# Substitutions in a minibinder against a bacterial HIT domain-containing protein

Target, a bacterial HIT domain-containing protein: MTTIFGKIIKRELPADIVYEDDHIIAIKDIAPLAPVHILIMPKKEIKNIQSVKPEDLPLLQEIFAVAQKLAEEHDVEESYRLLTNNGTEAGQTIFHLHFHLIGGERLGPMA

Starting minibinder: GITKEEREILEDLSEGIEKYFYIGKAKTVKEAIRLTLKNEPELLGKAEEVYKKKFGKPPSLEDLVDFGLALVREYSPAYRNQ

In silico complex, binder last:
């Protein structure tokens, strides 16, 4: 099933892309929860964190490096939340693995 | 709890909700669910089959919209208040 992230990666839908390399893309969230709200994801179609296979673990390493880079570029390196939701009951709504980088103000409780 | 078939329906509905919100064709979860079911024949058929199995009768489109809305509200915290 094609997701909106799959369509954005293929340039079938617009997005504000703030990072892109051969394996990783990051876009601004269109309904931000904080002044900095960036979505970081592999271009490879992986459903969620629980679907990551051993051969794909290097993509997670790349994602965390991109998160650090973007946090510095957006002046949130001292305080941000990096999270991914696995499954509908945990709040996952788009079934293409993505991490939320959220910061730029005091954040609310975890859950 | 939620069955595997119901979870698959919920995941597909969630993709549709996100799509129709993203492109601006729906303003409510219910509108987005209706659009998704009307434009996804395989999902519509699966939802009809699951509904008939669960409730013992063939559904109308609005029955499926209400069923989908109930699944989303119960099992997806992102939409619980919508």
């Amino acid at each position: 099933m094609t997701t909106i992230f799959g369509k954005i990666i293929k340039r079938e839908l617009p997005a504000d892309i703030v990072y892109e390399d051969d394996h990783i893309i990051a876009i601004k969230d269109i309904a931000p929860l904080a002044p900095v709200h960036i979505l970081i994801m592999p271009k490879k179609e992986i459903k969620n964190i629980q679907s990551v296979k051993p051969e794909d673990l290097p993509l997670l390493q790349e994602i965390f490096a991109v998160a650090q880079k973007l946090a510095e570029e957006h002046d949130v390196e001292e305080s941000y939340r990096l999270l991914t939701n696995n499954g509908t009951e945990a709040g996952q709504t788009i079934f293409h693995l993505h991490f939320h980088l959220i910061g730029g103000e005091r954040l609310g409780p975890m859950a | 709890g939620i069955t595997k078939e119901e979870r698959e329906i919920l995941e597909d509905l969630s993709e549709g909700i996100e799509k129709y919100f993203y492109i601006g064709k729906a303003k409510t979860v219910k509108e987005a669910i209706r659009l998704t079911l009307k434009n996804e024949p395989e999902l519509l058929g699966k939802a009809e089959e699951v509904y008939k199995k669960k409730f013992g009768k063939p559904p109308s489109l609005e029955d499926l919209v209400d069923f989908g809305l109930a699944l989303v509200r119960e099992y997806s915290p992102a939409y619980r208040n919508q």

All structures and outcomes here were computed, so each verdict reflects a predicted interface rather than a measured affinity.

## Along the binder's first helix

The first candidate carried E11→A, and its predicted binding was far weaker than that of the starting design. Binder E11, in helix 1, had formed a salt bridge with target K47 and rested against target F95. Alanine has neither the charge nor the reach for that bridge, a likely reason for the loss, although the candidate could not be placed reliably on the target.

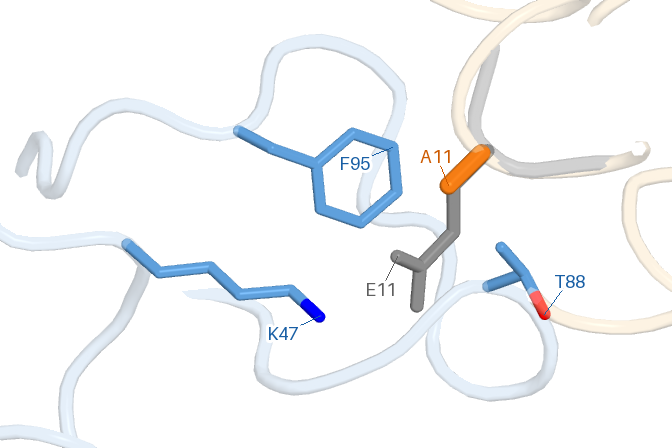
E11→A overlaid on the earlier pose, with the old side chain in gray, the new one in orange, and target K47, T88 and F95 in blue. Dashes in these pictures mark polar contacts in a single prediction; only those that persist from model to model count as bonds in the text.

E18→L, two turns along the helix, also made predicted binding much weaker. The glutamate had lain against target T93 and I94. Leucine might seem a natural partner for isoleucine, but no dependable bound arrangement emerged, suggesting that a hydrophobic surface could not replace what glutamate supplied.

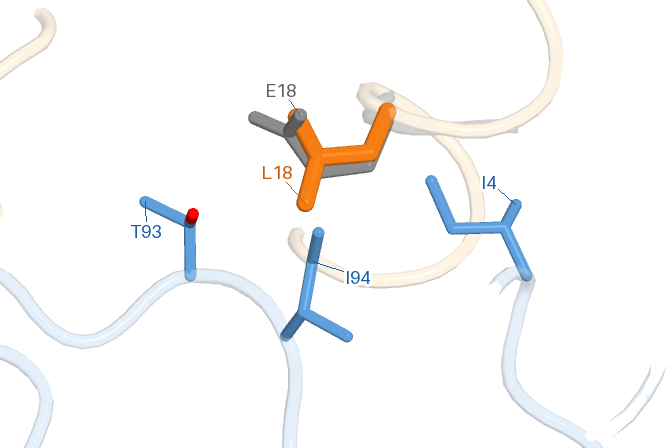
E18→L overlaid on the earlier pose, beside target I4, T93 and I94.

With D12→G, predicted binding was again far weaker. Binder D12 had only grazed target M1, and the candidate's placement was uncertain, so contacts did not explain the result. Glycine's flexibility may have destabilized helix 1.

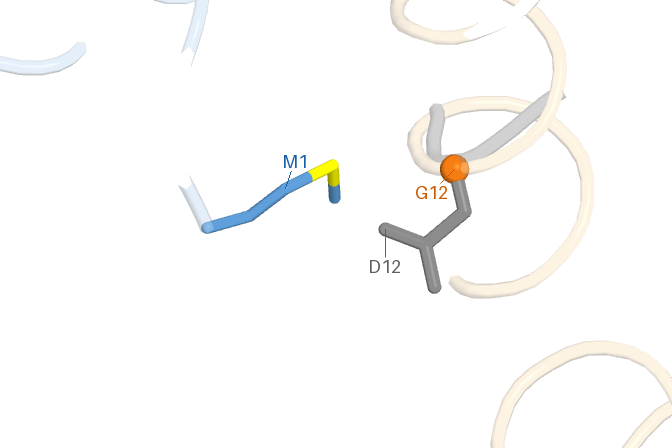
D12→G overlaid on the earlier pose, near target M1.

K19→E gave stronger predicted binding. The binder's lysine had touched target I4; glutamate kept that contact, settled against target K7 and formed a salt bridge with it. Reversing the charge probably helped by giving this positive target residue a complementary partner. The candidate replaced the start as the incumbent, the best design so far and the basis for subsequent substitutions.

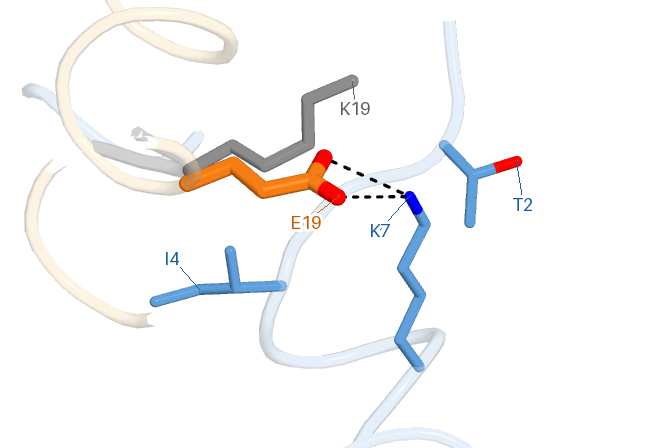
K19→E with target T2, I4 and K7.

Adding S14→M left predicted binding far weaker than the incumbent's. Binder S14 had sat against target T93 and hydrogen-bonded to its backbone. No trustworthy pose was obtained with methionine, which lacks the hydroxyl and was plausibly too large for so close an approach.

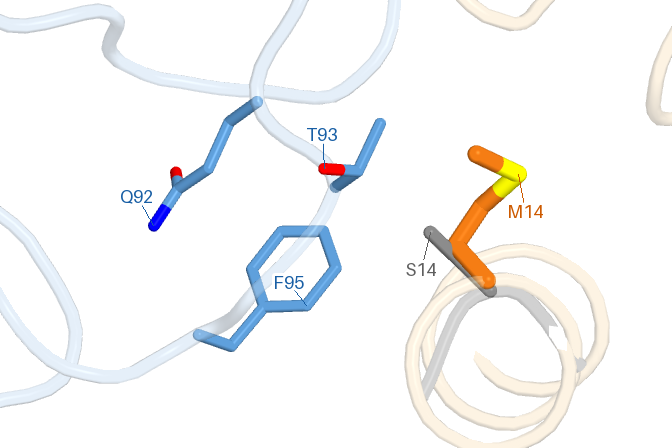
S14→M overlaid on the earlier pose, beside target Q92, T93 and F95.

The E11→F candidate was predicted to bind much more weakly. Its ring met target T88 and F95, but the salt bridge to target K47 disappeared, and binder E15 lost contact with target I94. Aromatic packing apparently did not compensate for those losses.

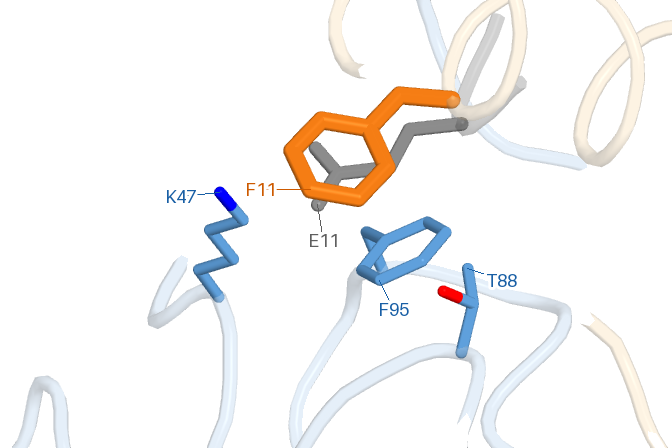
E11→F among target K47, T88 and F95.

Far weaker predicted binding followed E18→Y as well. Tyrosine retained target I94 but exchanged target T93 for I4, while binder E19 lost its own contact with I4. The bulky ring may have displaced its neighbor while giving up a useful contact on the target loop.

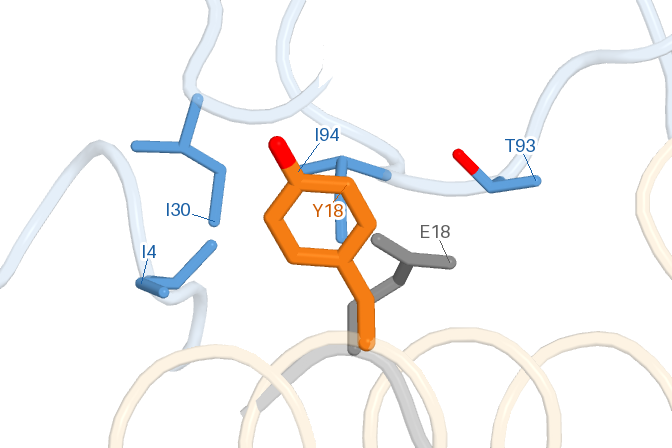
E18→Y with target I4, I30, T93 and I94.

For E11→S, predicted binding was weaker. Serine still touched target F95, but this short, neutral side chain made no salt bridge with target K47. That pointed to the charge pair as an important part of the glutamate's contribution.

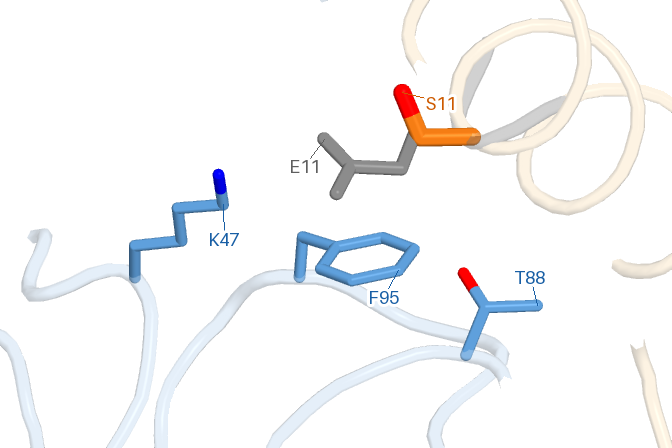
E11→S near target K47, T88 and F95.

## Helix 1 and the binder's loops

Y22→F, farther along helix 1, weakened predicted binding. The binder's tyrosine had nestled against target I4, I8, L13 and I30 and hydrogen-bonded to the backbone of target P14. Phenylalanine kept those hydrophobic contacts and touched P14, but could not form the bond. Since the side chains differ only by a hydroxyl, that bond was the likely missing ingredient.

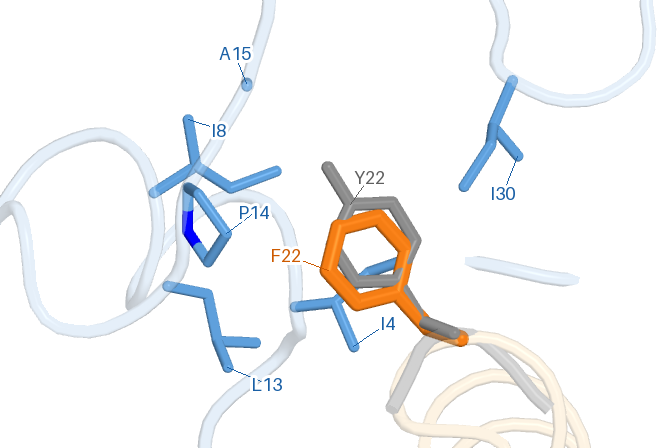
Y22→F among target I4, I8, L13, P14, A15 and I30.

The charge reversal E11→R produced weaker predicted binding. Arginine preserved the contact with target F95 but put a positive charge close to target K47, presumably replacing attraction with repulsion. The contacts did not explain why this cost less than phenylalanine had.

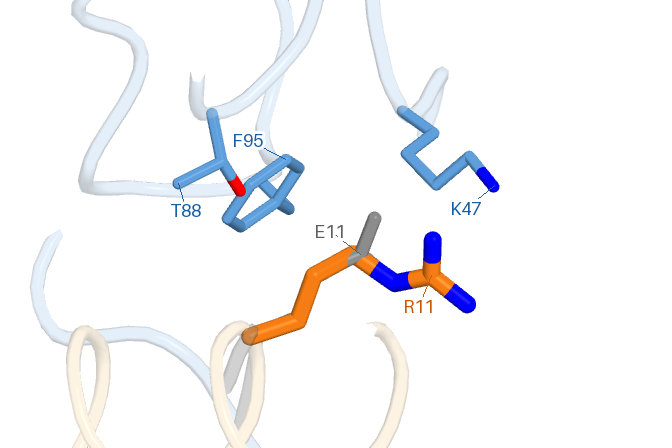
E11→R beside target K47, T88 and F95.

In the loop near the binder's C-terminus, P77→G made predicted binding far weaker. Proline had leaned on target E89, whereas glycine found no consistent partner. Binder S14 also lost its hydrogen bond to the target T93 backbone. Proline's rigid ring may have held the loop in a shape that helped seat the rest of the binder.

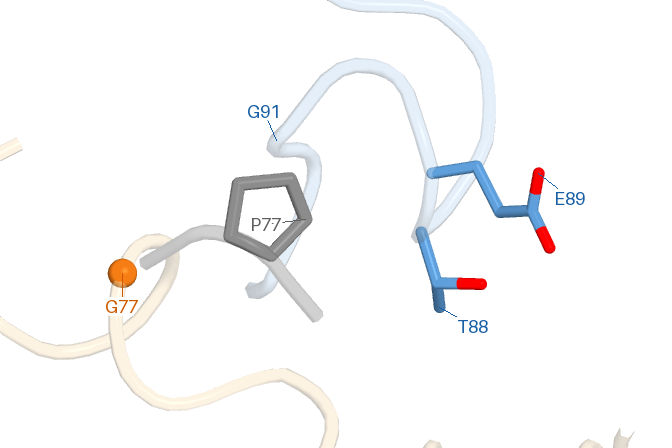
P77→G with target T88, E89 and G91.

Predicted binding became much weaker with Y22→M. Methionine reached target I4 and L13 but lost I8, I30 and the hydrogen bond to the P14 backbone. Together with the milder loss for phenylalanine, this suggested that a broad aromatic ring covered the hydrophobic patch better than a slender, flexible chain.

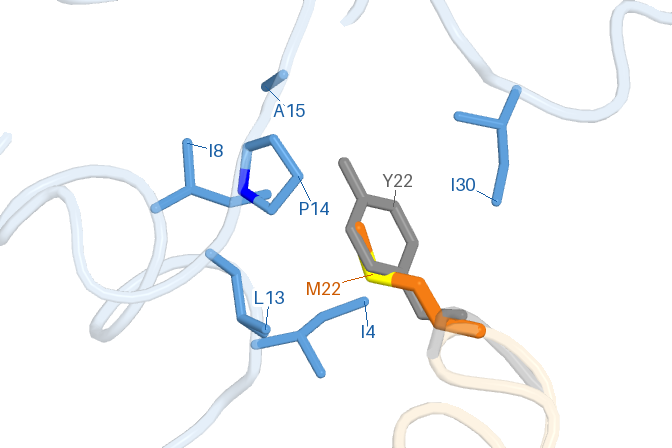
Y22→M among target I4, I8, L13, P14, A15 and I30.

E18→R was likewise far weaker in predicted binding. Where glutamate had met target T93 and I94, the arginine candidate gave no reliable pose to inspect. Hydrophobic, aromatic and positive replacements had all fared poorly, so glutamate's shape, charge or both seemed to matter, even without a salt bridge to the target.

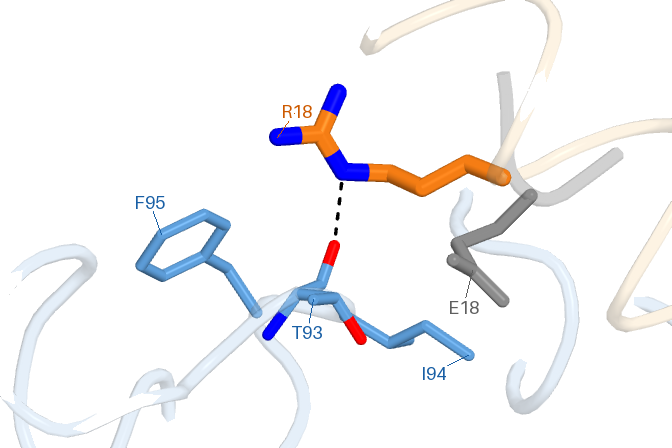
E18→R overlaid on the earlier pose, near target T93, I94 and F95.

## Around target M1 and F95

E40→N, in a binder loop, left predicted binding essentially unchanged. Both side chains touched target M1, which suggested that this contact had little need for a negative charge. The substitution was not carried forward.

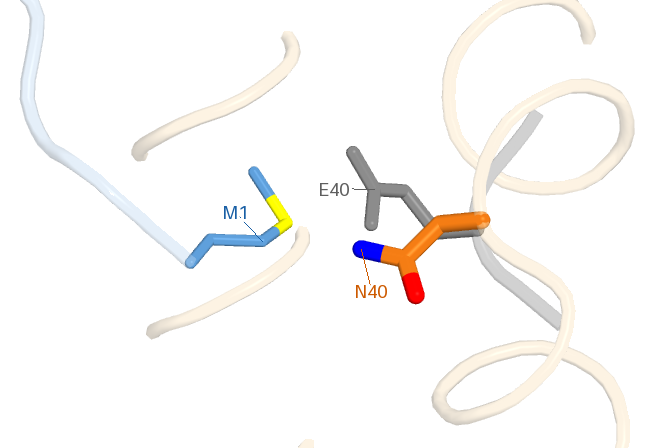
E40→N next to target M1.

With E11→D, the model predicted far weaker binding. Aspartate stayed against target F95 and hydrogen-bonded to target T88, but no longer bridged to target K47. Elsewhere, binder R7 gained a salt bridge with target E89 and binder E18 a hydrogen bond to target T93, while binder S14 lost its bond to the T93 backbone. Shortening the side chain by one methylene apparently rearranged the interface, and the new interactions did not make up for the old.

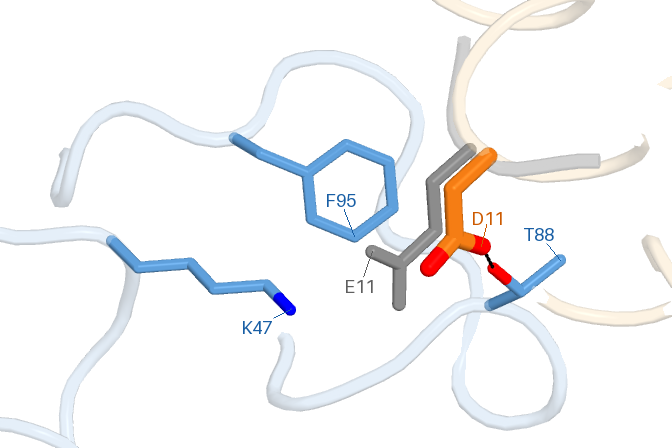
E11→D with target K47, T88 and F95.

E15→N, in helix 1, strengthened predicted binding. Asparagine gave up target I94 but kept the contacts with target M1, T3 and F95, including the hydrogen bond to the F95 backbone. New packing appeared between binder E11 and target K47, binder S14 and target F95, and binder T36 and target M1. The shorter, neutral amide may have let the surrounding surfaces settle closer while preserving the bond. This candidate became the incumbent.

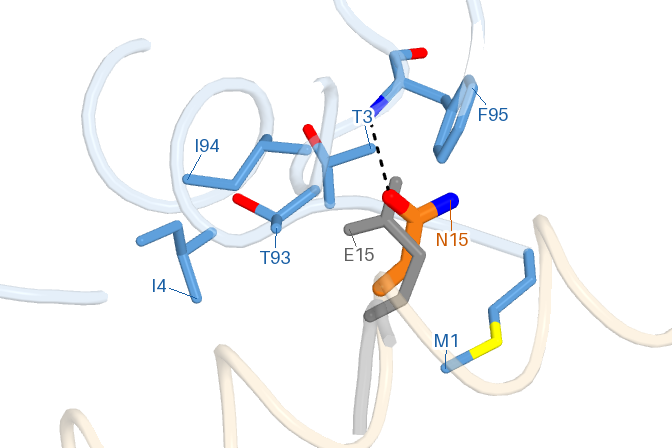
E15→N among target M1, T3, I4, T93, I94 and F95.

## The whole interface

The best design in the series combined E15→N/K19→E. Its predicted binding was far stronger than the start's, and its interface was modelled with confidence.

Final sequence: GITKEEREILEDLSNGIEEYFYIGKAKTVKEAIRLTLKNEPELLGKAEEVYKKKFGKPPSLEDLVDFGLALVREYSPAYRNQ

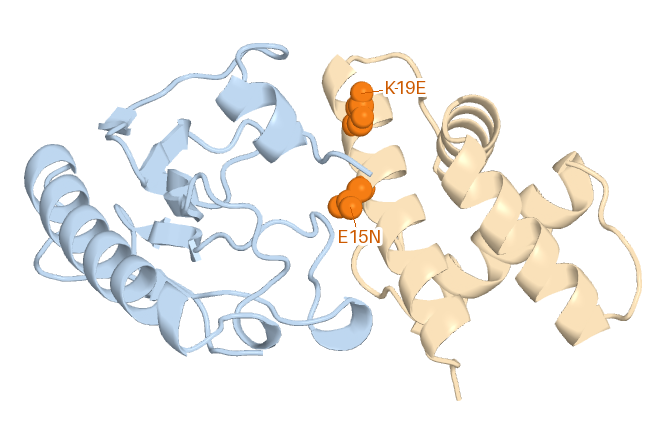
The final complex, with the target in pale blue, the binder in pale orange and the E15→N/K19→E side chains as orange spheres.

The predictions favored a binder whose first helix carried most of the interface, with glutamates facing target lysines: E11 opposite K47 and E19 opposite K7. At binder position 11, length appeared to matter along with charge. Against the target's T93–F95 loop, they favored compact polar side chains that could hydrogen-bond to the backbone, binder S14 and N15, with glutamate retained at 18. The hydrophobic patch around target I4, L13 and I30 was best served by binder Y22, which offered both a ring for packing and a hydroxyl for the target P14 backbone.

Outside that helix, the predictions favored proline at binder position 77, against target E89. Binder Y75 and Y79 also met the target nearby, though neither was varied, and binder position 40 accepted glutamate or asparagine.

The changes to avoid, on these predictions, were glycine at binder position 12 or 77, bulky methionine at 14, leucine, tyrosine or arginine at 18, loss of the ring or hydroxyl at 22, and any substitution at 11 that gave up the salt bridge to target K47.